# Shaping a nanobody against a DUF3024 protein

The target is a DUF3024 domain-containing protein from Gammaproteobacteria, possibly a single domain of it.

Target sequence: MTVSKLEEMSDRIELAHQRVQKDFQDINPVVGLSRKMRDIGYDVDVIMIDCHSTKRRIILLLHDDSPNTVRYQFAFLDKDPGDQYEDISHQELSEQMLYDWMVSYFSKTNL

The site spans a helix (M37, I40), the loop beside it (G41, Y42), several strand residues (including V46, M48, L61, H63 and R71) and an acidic loop around D80 and D83.

Starting nanobody: QVQLQESGGGLVQAGGSLRLSCAASGNTTISYIMGWYRQAPGKEREFVAAIDSDGKATYADSVKGRFTISRDNAKNTVYLQMNSLKPEDTAVYYCASLLGDYWGQGTQVTVSS

Predicted starting complex, target first:
């Protein structure tokens, strides 16, 4: 079940990523997945979408205990992210919303 | 930059207790998941305990029941209460922000037999 939720989100991110790269030559984020928290007893997957040119990062947390909810934060590469996370429905976090987040947050216009 | 500062280490007799503190400095709060690791001379660093922002704690088997991790978000501080200390608990203890991969400089704990 959690693998299915992770696979769905990863697919949405990949599609959004491809569209962002096509539409914006200067926005080229790197997407990473970490399952390392499971080694210390937390049933959570961590996705990080990193924009090195703006030093900005989008963090997504997918907890097994709340499979229909994604916790997220708009963060920075060179700062500890802190503990201020917000919740969004897994279903609501669409490919289009991820596209909009990447375009908005990784835009140099707001630096 | 995030800076983590451990304190509370020292020399203690076996069976004794210590309380370690880890404070975040600067304009940052402590991270979503904070943890304690330790490293004894000649050994690899090993996990001790972690706590998330909801207060859910996890522990290494070797310390479960003896150590308690806690956090005080208002003070941006994480604590490790170490009870029933044993000589094998002797190590440098490091505080870490696990999602950000930030580490303190460590505090020495020495448990004499």
């Amino acid at each position: 079940m959690t693998v299915s939720k992770l696979e769905e989100m990863s697919d949405r991110i990949e599609l959004a990523h491809q569209r962002v790269q096509k539409d914006f030559q200067d926005i080229n984020p790197v997407v990473g997945l970490s399952r390392k928290m499971r080694d210390i007893g937390y049933d959570v997957d961590v996705i990080m979408i990193d924009c090195h040119s703006t030093k900005r990062r989008i963090i997504l947390l997918l907890h097994d205990d709340s499979p229909n909810t994604v916790r997220y934060q708009f963060a920075f590469l060179d700062k500890d992210p802190g503990d201020q996370y917000e919740d969004i429905s897994h279903q609501e976090l669409s490919e289009q919303m991820l596209y909009d987040w990447m375009v908005s947050y990784f835009s140099k216009t707001n630096l | 930059q995030v800076q983590l500062q451990e304190s509370g280490g020292g020399l203690v007799q076996a069976g004794g207790s210590l309380r370690l503190s880890c404070a975040a400095s600067g304009n940052t709060t402590i991270s979503y998941i904070m943890g304690w690791y330790r490293q004894a001379p000649g050994k690899e660093r090993e996990f001790v305990a972690a706590i998330d922002s909801d207060g859910k704690a996890t522990y290494a088997d070797s310390v479960k029941g003896r150590f308690t991790i806690s956090r005080d978000n208002a003070k941006n501080t994480v604590y490790l209460q170490m009870n029933s200390l044993k000589p094998e608990d002797t190590a440098v203890y490091y505080c870490a922000s696990l999602l950000g991969d930030y580490w303190g400089q460590g505090t020495q704990v020495t448990v004499s037999s």

Numbering is sequential along each chain, not by an antibody scheme. All structures and outcomes here are computed, and none has been measured. Each trial changes the running best, initially the starting nanobody, and is compared with it. Residues are the binder's unless assigned to the target.

## CDR1, CDR2 and the helix edge

Trial 1. I30 grazes target G82 and D83, while I33 packs against target M37 and Y42. Does I30L/I33R improve, impair or maintain binding?

Prediction: Likely impairs it, severely. No reliable pose emerges. Arginine may be a poor fit for the hydrophobic patch that I33 covers.

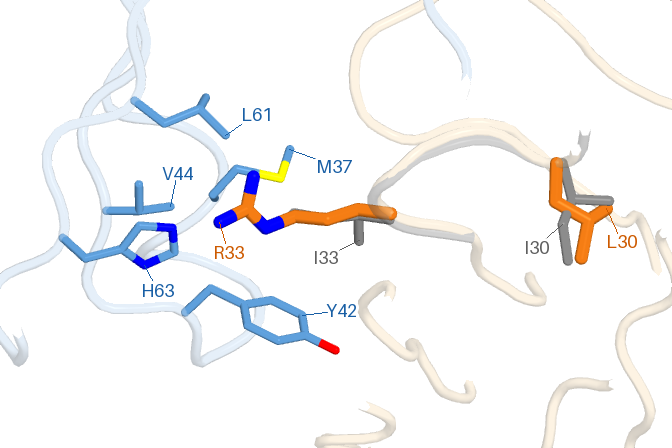
I30L/I33R overlaid on the earlier pose near target M37 and Y42, with old side chains gray, new ones orange and target residues blue. The close-ups each come from a single predicted structure, whose polar contacts are dashed; the text counts only contacts that most of the models share.

Trial 2. A50 packs on target Y42 and hydrogen-bonds to it through the backbone, and S53 brushes target D83. Should we expect A50Y/S53D to improve the binder?

Prediction: No, expect a steep decline, with no dependable pose. Tyrosine could crowd target Y42, or aspartate could repel target D83.

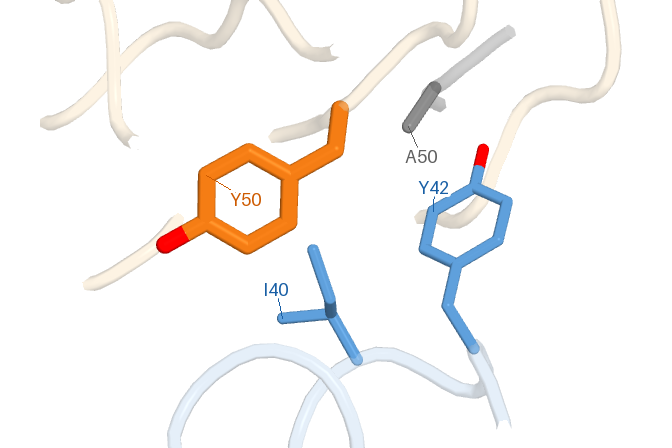
A50Y beside target I40 and Y42.

Trial 3. S31 skims the target's acidic loop, A57 grazes target Y42, and L98 rests on target M37. Is S31H/A57Y/L98W neutral for binding?

Prediction: No, it is strongly detrimental. The complex cannot be placed confidently. Three larger side chains may overfill the interface.

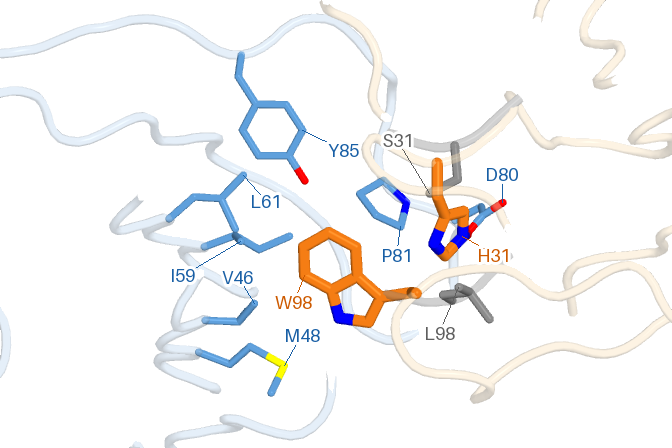
L98W and S31H with target V46, M48, L61 and D80.

Trial 4. I30 lightly touches target G82 and D83. D52 packs on target Y42 and makes a backbone hydrogen bond to it. Will I30L/D52L help, hurt or make no difference?

Prediction: Likely helps, and this becomes the running best. L30 stays peripheral, L52 packs on target Y42 without the bond, and L98 gains a backbone bond to target K36. Two salt bridges disappear: D54 to target R71, and binder R71 to target D83. Leucine plausibly suits the aromatic ring better than aspartate. The tolerance of I30L also points to I33R as the problem in trial 1.

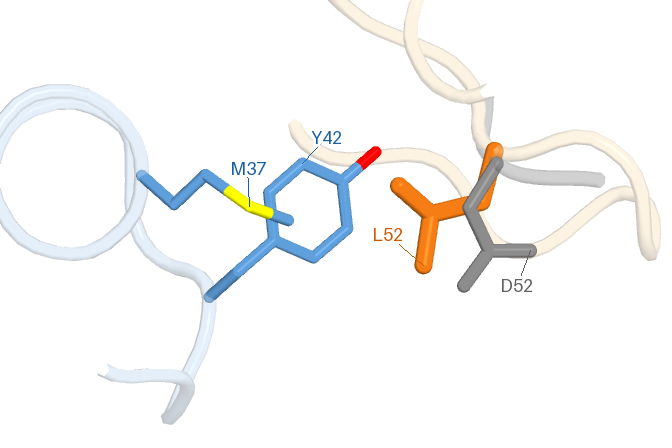
D52L beside target M37 and Y42.

## CDR3, the strands and neighboring loops

Trial 5. D54 has no steady partner. T58 hydrogen-bonds to the backbone of target I40 and packs on target G41 and Y42, while L99 lies on target V46 and M48. Would D54G/T58V/L99I give a better binder?

Prediction: No, expect a large decline. The pose shifts, V58 packs on target I40, I99 makes only glancing contacts, and Y32 leaves target L61. Glycine may loosen CDR2.

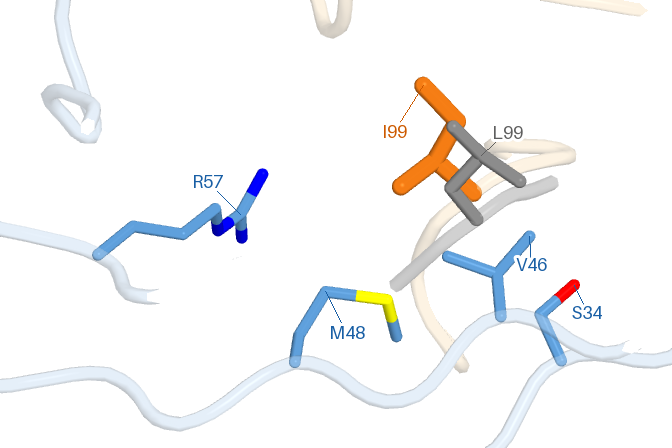
L99I near target S34, V46 and M48, with the old binder overlaid on the new pose.

Trial 6. T58 and L99 start with those same contacts, and D101 grazes target K36. Is T58V/L99I/D101G a neutral change?

Prediction: No, it is beneficial, and all three carry forward. V58 packs on target G41 and Y42, I99 on target L61, Y32 on target H63 and L98 on target M37. G101 has no steady contact. Since two changes are shared with trial 5, either D54G hurts there or D101G helps here, perhaps by letting CDR3 settle; both may apply.

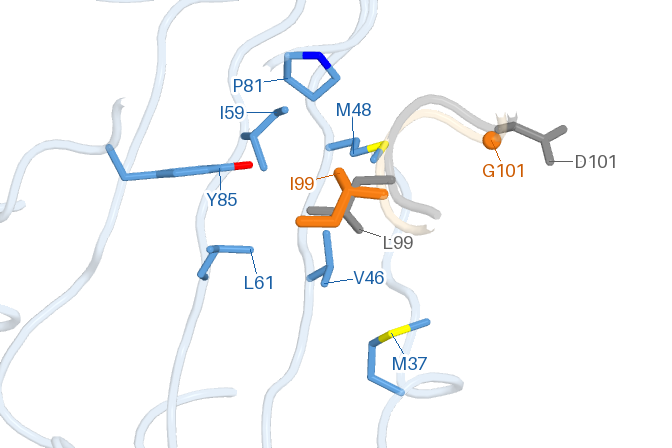
L99I and D101G with target M37, V46, M48 and L61.

Trial 7. S31 brushes target D80, G82 and D83, and I51 bonds to target Y42 through its backbone. Does S31G/I51A strengthen, weaken or maintain binding?

Prediction: Likely strengthens it, giving a new running best. Both positions keep their contacts, and V2 adds packing on target K79. The contacts say little about why, though smaller residues may ease the loops' fit.

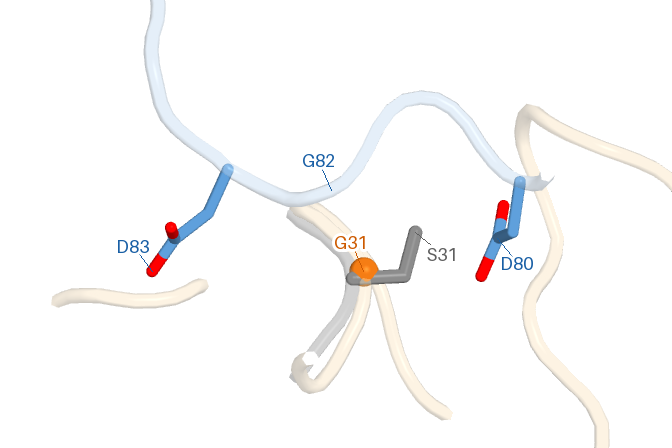
S31G beside target D80, G82 and D83.

Trial 8. L30 grazes target G82 and D83, and L98 packs on target M37. Should we expect an improvement from L30Q/L98F?

Prediction: No, expect a sharp decline. Q30 has no steady partner, and F98 spreads over target K36, M37 and I40. The pose shifts, and Y32 loses its packing on target L61 and its bond to target H63. The ring may gain local contact at the expense of the wider fit.

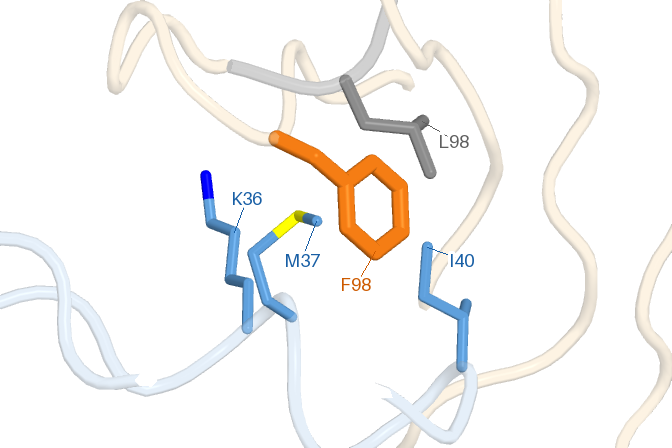
L98F against target K36, M37 and I40.

## Around target Y42 and D80

Trial 9. A50 has packing and a backbone bond with target Y42, and V58 covers target G41 and Y42. Does A50W/V58M leave binding unchanged?

Prediction: No, it is detrimental. W50 packs on target I40, G41 and Y42 and bonds to the backbone of target I40, while M58 makes little contact. Y32 again loses its packing on target L61 and its bond to target H63, suggesting that added bulk disturbs the fit elsewhere.

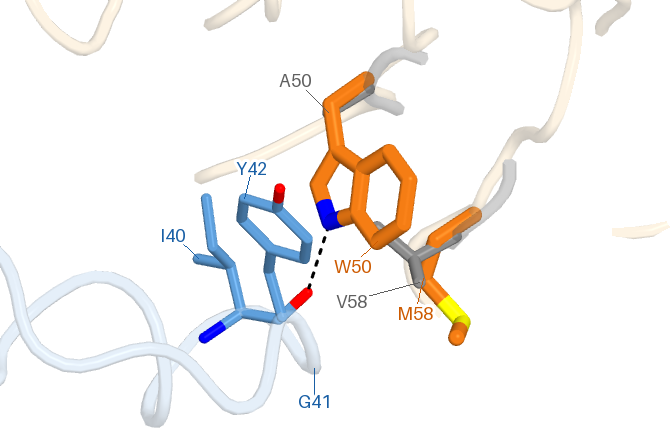
A50W/V58M against target I40, G41 and Y42.

Trial 10. G31 skims target D80, G82 and D83, and A50 sits against target Y42. Is G31I/A50I likely to improve, impair or maintain binding?

Prediction: Likely impairs it greatly. No credible pose is found. Branched side chains may be hard to accommodate at either position.

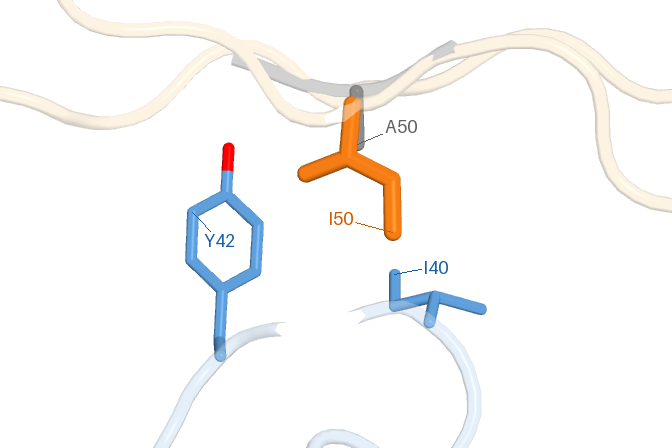
A50I overlaid on the earlier pose beside target I40 and Y42.

Trial 11. G31 borders the target's acidic loop. In the running best, L52 has both packing and a backbone bond with target Y42. Would G31D/L52I improve the binder?

Prediction: No, expect a decline. D31 presses against target D80, probably causing repulsion. I52 keeps only its packing, and A50 loses contact with target Y42. New bonds from T29 and S53 to target D83 apparently do not compensate.

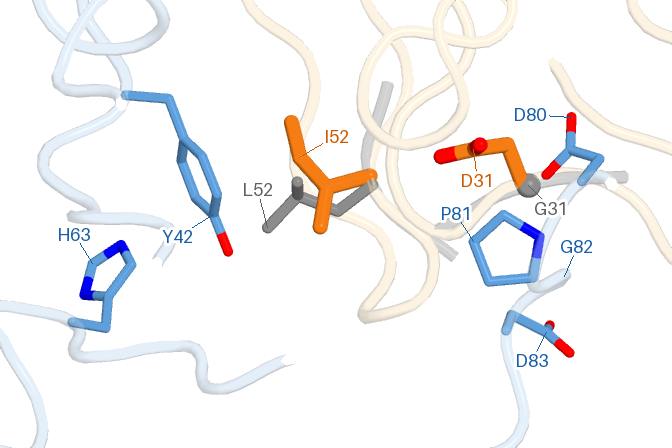
G31D/L52I with target Y42, D80 and D83.

Trial 12. G31 lies by target D80 and L52 on target Y42. Is restoring both original residues with G31S/L52D neutral?

Prediction: No, it is detrimental. Both positions keep their contacts, and the salt bridge from D54 to target R71 returns. This supports glycine at 31, leucine at 52 or both, and suggests that a salt bridge need not bring a net gain.

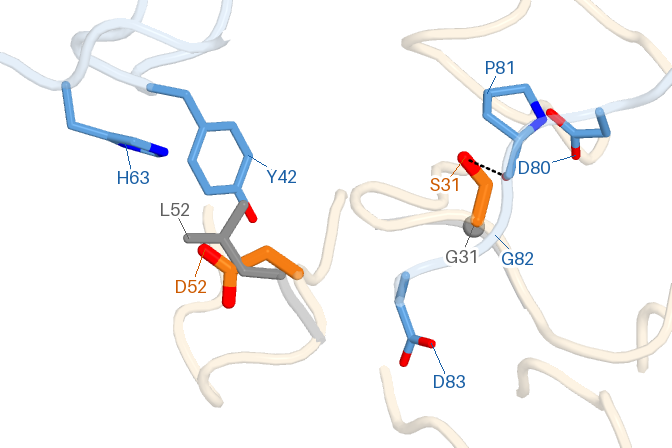
G31S/L52D with target Y42, D80 and D83.

## The acidic loop and the CDR2 backbone

Trial 13. G31 and G100 both brush the loop around target D80, and V58 packs on target G41 and Y42. Does G31N/V58P/G100N help, hurt or preserve binding?

Prediction: Likely hurts it badly, leaving no trustworthy pose. Losing two glycines and adding a proline could restrict the backbone shapes this interface needs.

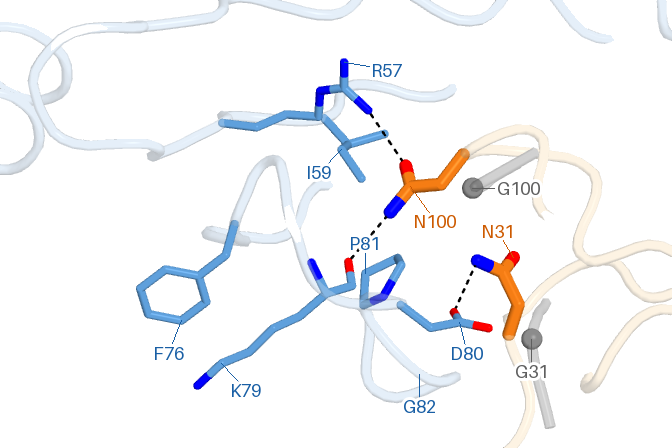
G100N and G31N near target K79, D80, P81 and G82.

Trial 14. G31 grazes target D80, L52 packs on target Y42, and both L52 and K56 make backbone bonds to that tyrosine. Should G31Y/L52T/K56V yield a better binder?

Prediction: No, expect a large decline. Y31 packs on target D80, V56 keeps its bond, and T52 keeps only packing. Y32 loses its bonds to target H63 and G82, perhaps displaced by its bulky neighbor.

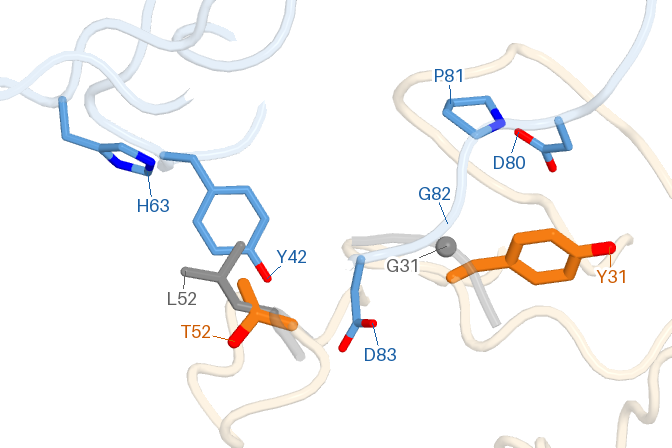
G31Y and L52T with target Y42, H63, D80 and G82.

Trial 15. Y32 packs on target L61, H63, D83 and Y85, and hydrogen-bonds to target H63, R71 and G82. A50 contacts target Y42, and S97 bonds to target D80. Is Y32H/A50Y/S97H neutral?

Prediction: No, it is highly detrimental, and the pose is unresolved. Histidine probably cannot match the reach of Y32, but A50Y also appears in trial 2 and could contribute.

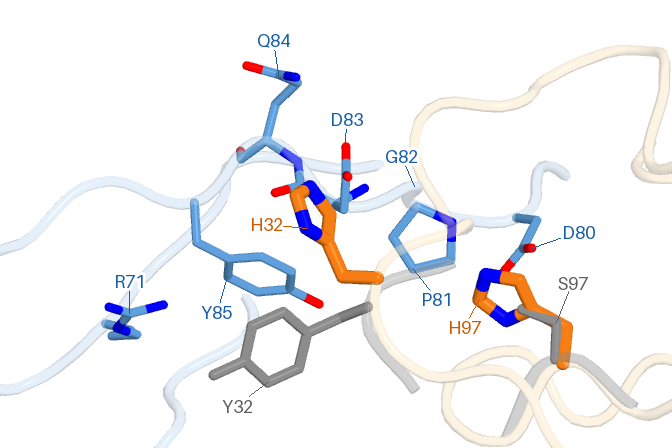
Y32H and S97H overlaid on the earlier pose near target R71, D80, D83 and Y85.

Trial 16. A50 and L52 each pack on and bond to target Y42, and S97 bonds to target D80. Does A50G/L52V/S97A improve, impair or maintain binding?

Prediction: Likely impairs it substantially. G50 keeps only its backbone bond, V52 only its packing, and A97 has no steady contact. Trimming these side chains probably removes useful packing and a hydroxyl partner for target D80.

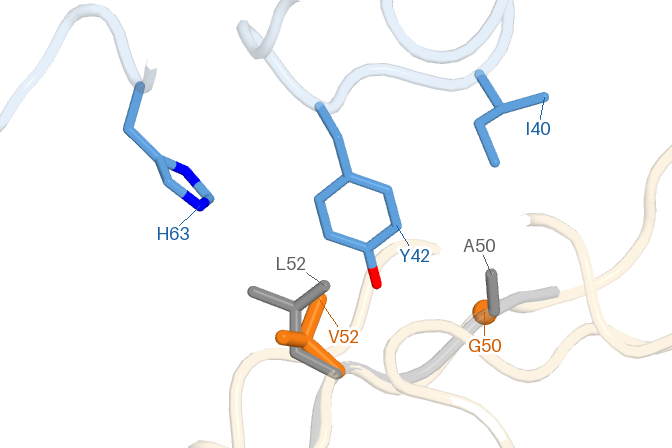
A50G and L52V near target I40, Y42 and H63.

## What the target wants

The overall best is the design from trial 7, carrying I30L/S31G/I51A/D52L/T58V/L99I/D101G. It has a confidently modelled interface and is predicted to bind far better than the start.

Final sequence: QVQLQESGGGLVQAGGSLRLSCAASGNTTLGYIMGWYRQAPGKEREFVAAALSDGKAVYADSVKGRFTISRDNAKNTVYLQMNSLKPEDTAVYYCASLIGGYWGQGTQVTVSS

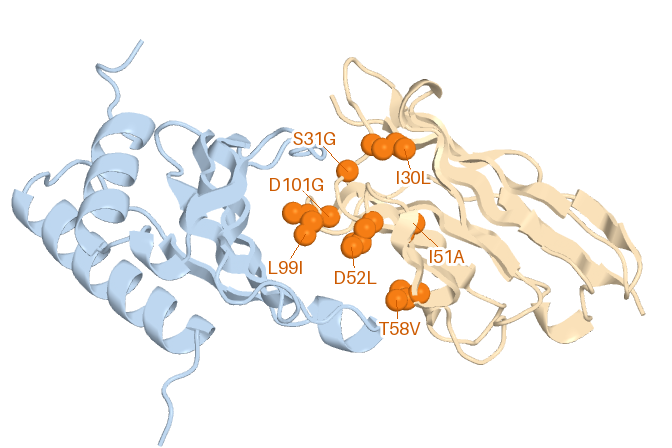
The final complex, with the target pale blue, the binder pale orange and side chains that differ from the start as orange spheres.

Because changes come in groups, preferences at single positions remain inferences. The predictions favor compact hydrophobic packing around target Y42, from I33, A50, L52 and V58, with backbone hydrogen bonds from CDR2. They favor aliphatic L98 on target M37 and I99 on target L61, with F47 covering target I40.

At the acidic loop, they favor glycine at 31, the S97 hydroxyl facing target D80, and V2 and Y102 packed on target K79 and D80. Tyrosine at 32 links that loop to target L61, H63 and R71, and several poorer variants disturb its contacts.

The predictions argue against charge at 33, acid or bulk at 31, replacing alanine at 50, branching near the backbone at 52, and aromatic rings at 98. Extra contacts appear worthwhile only when the fit around Y32 and target Y42 survives.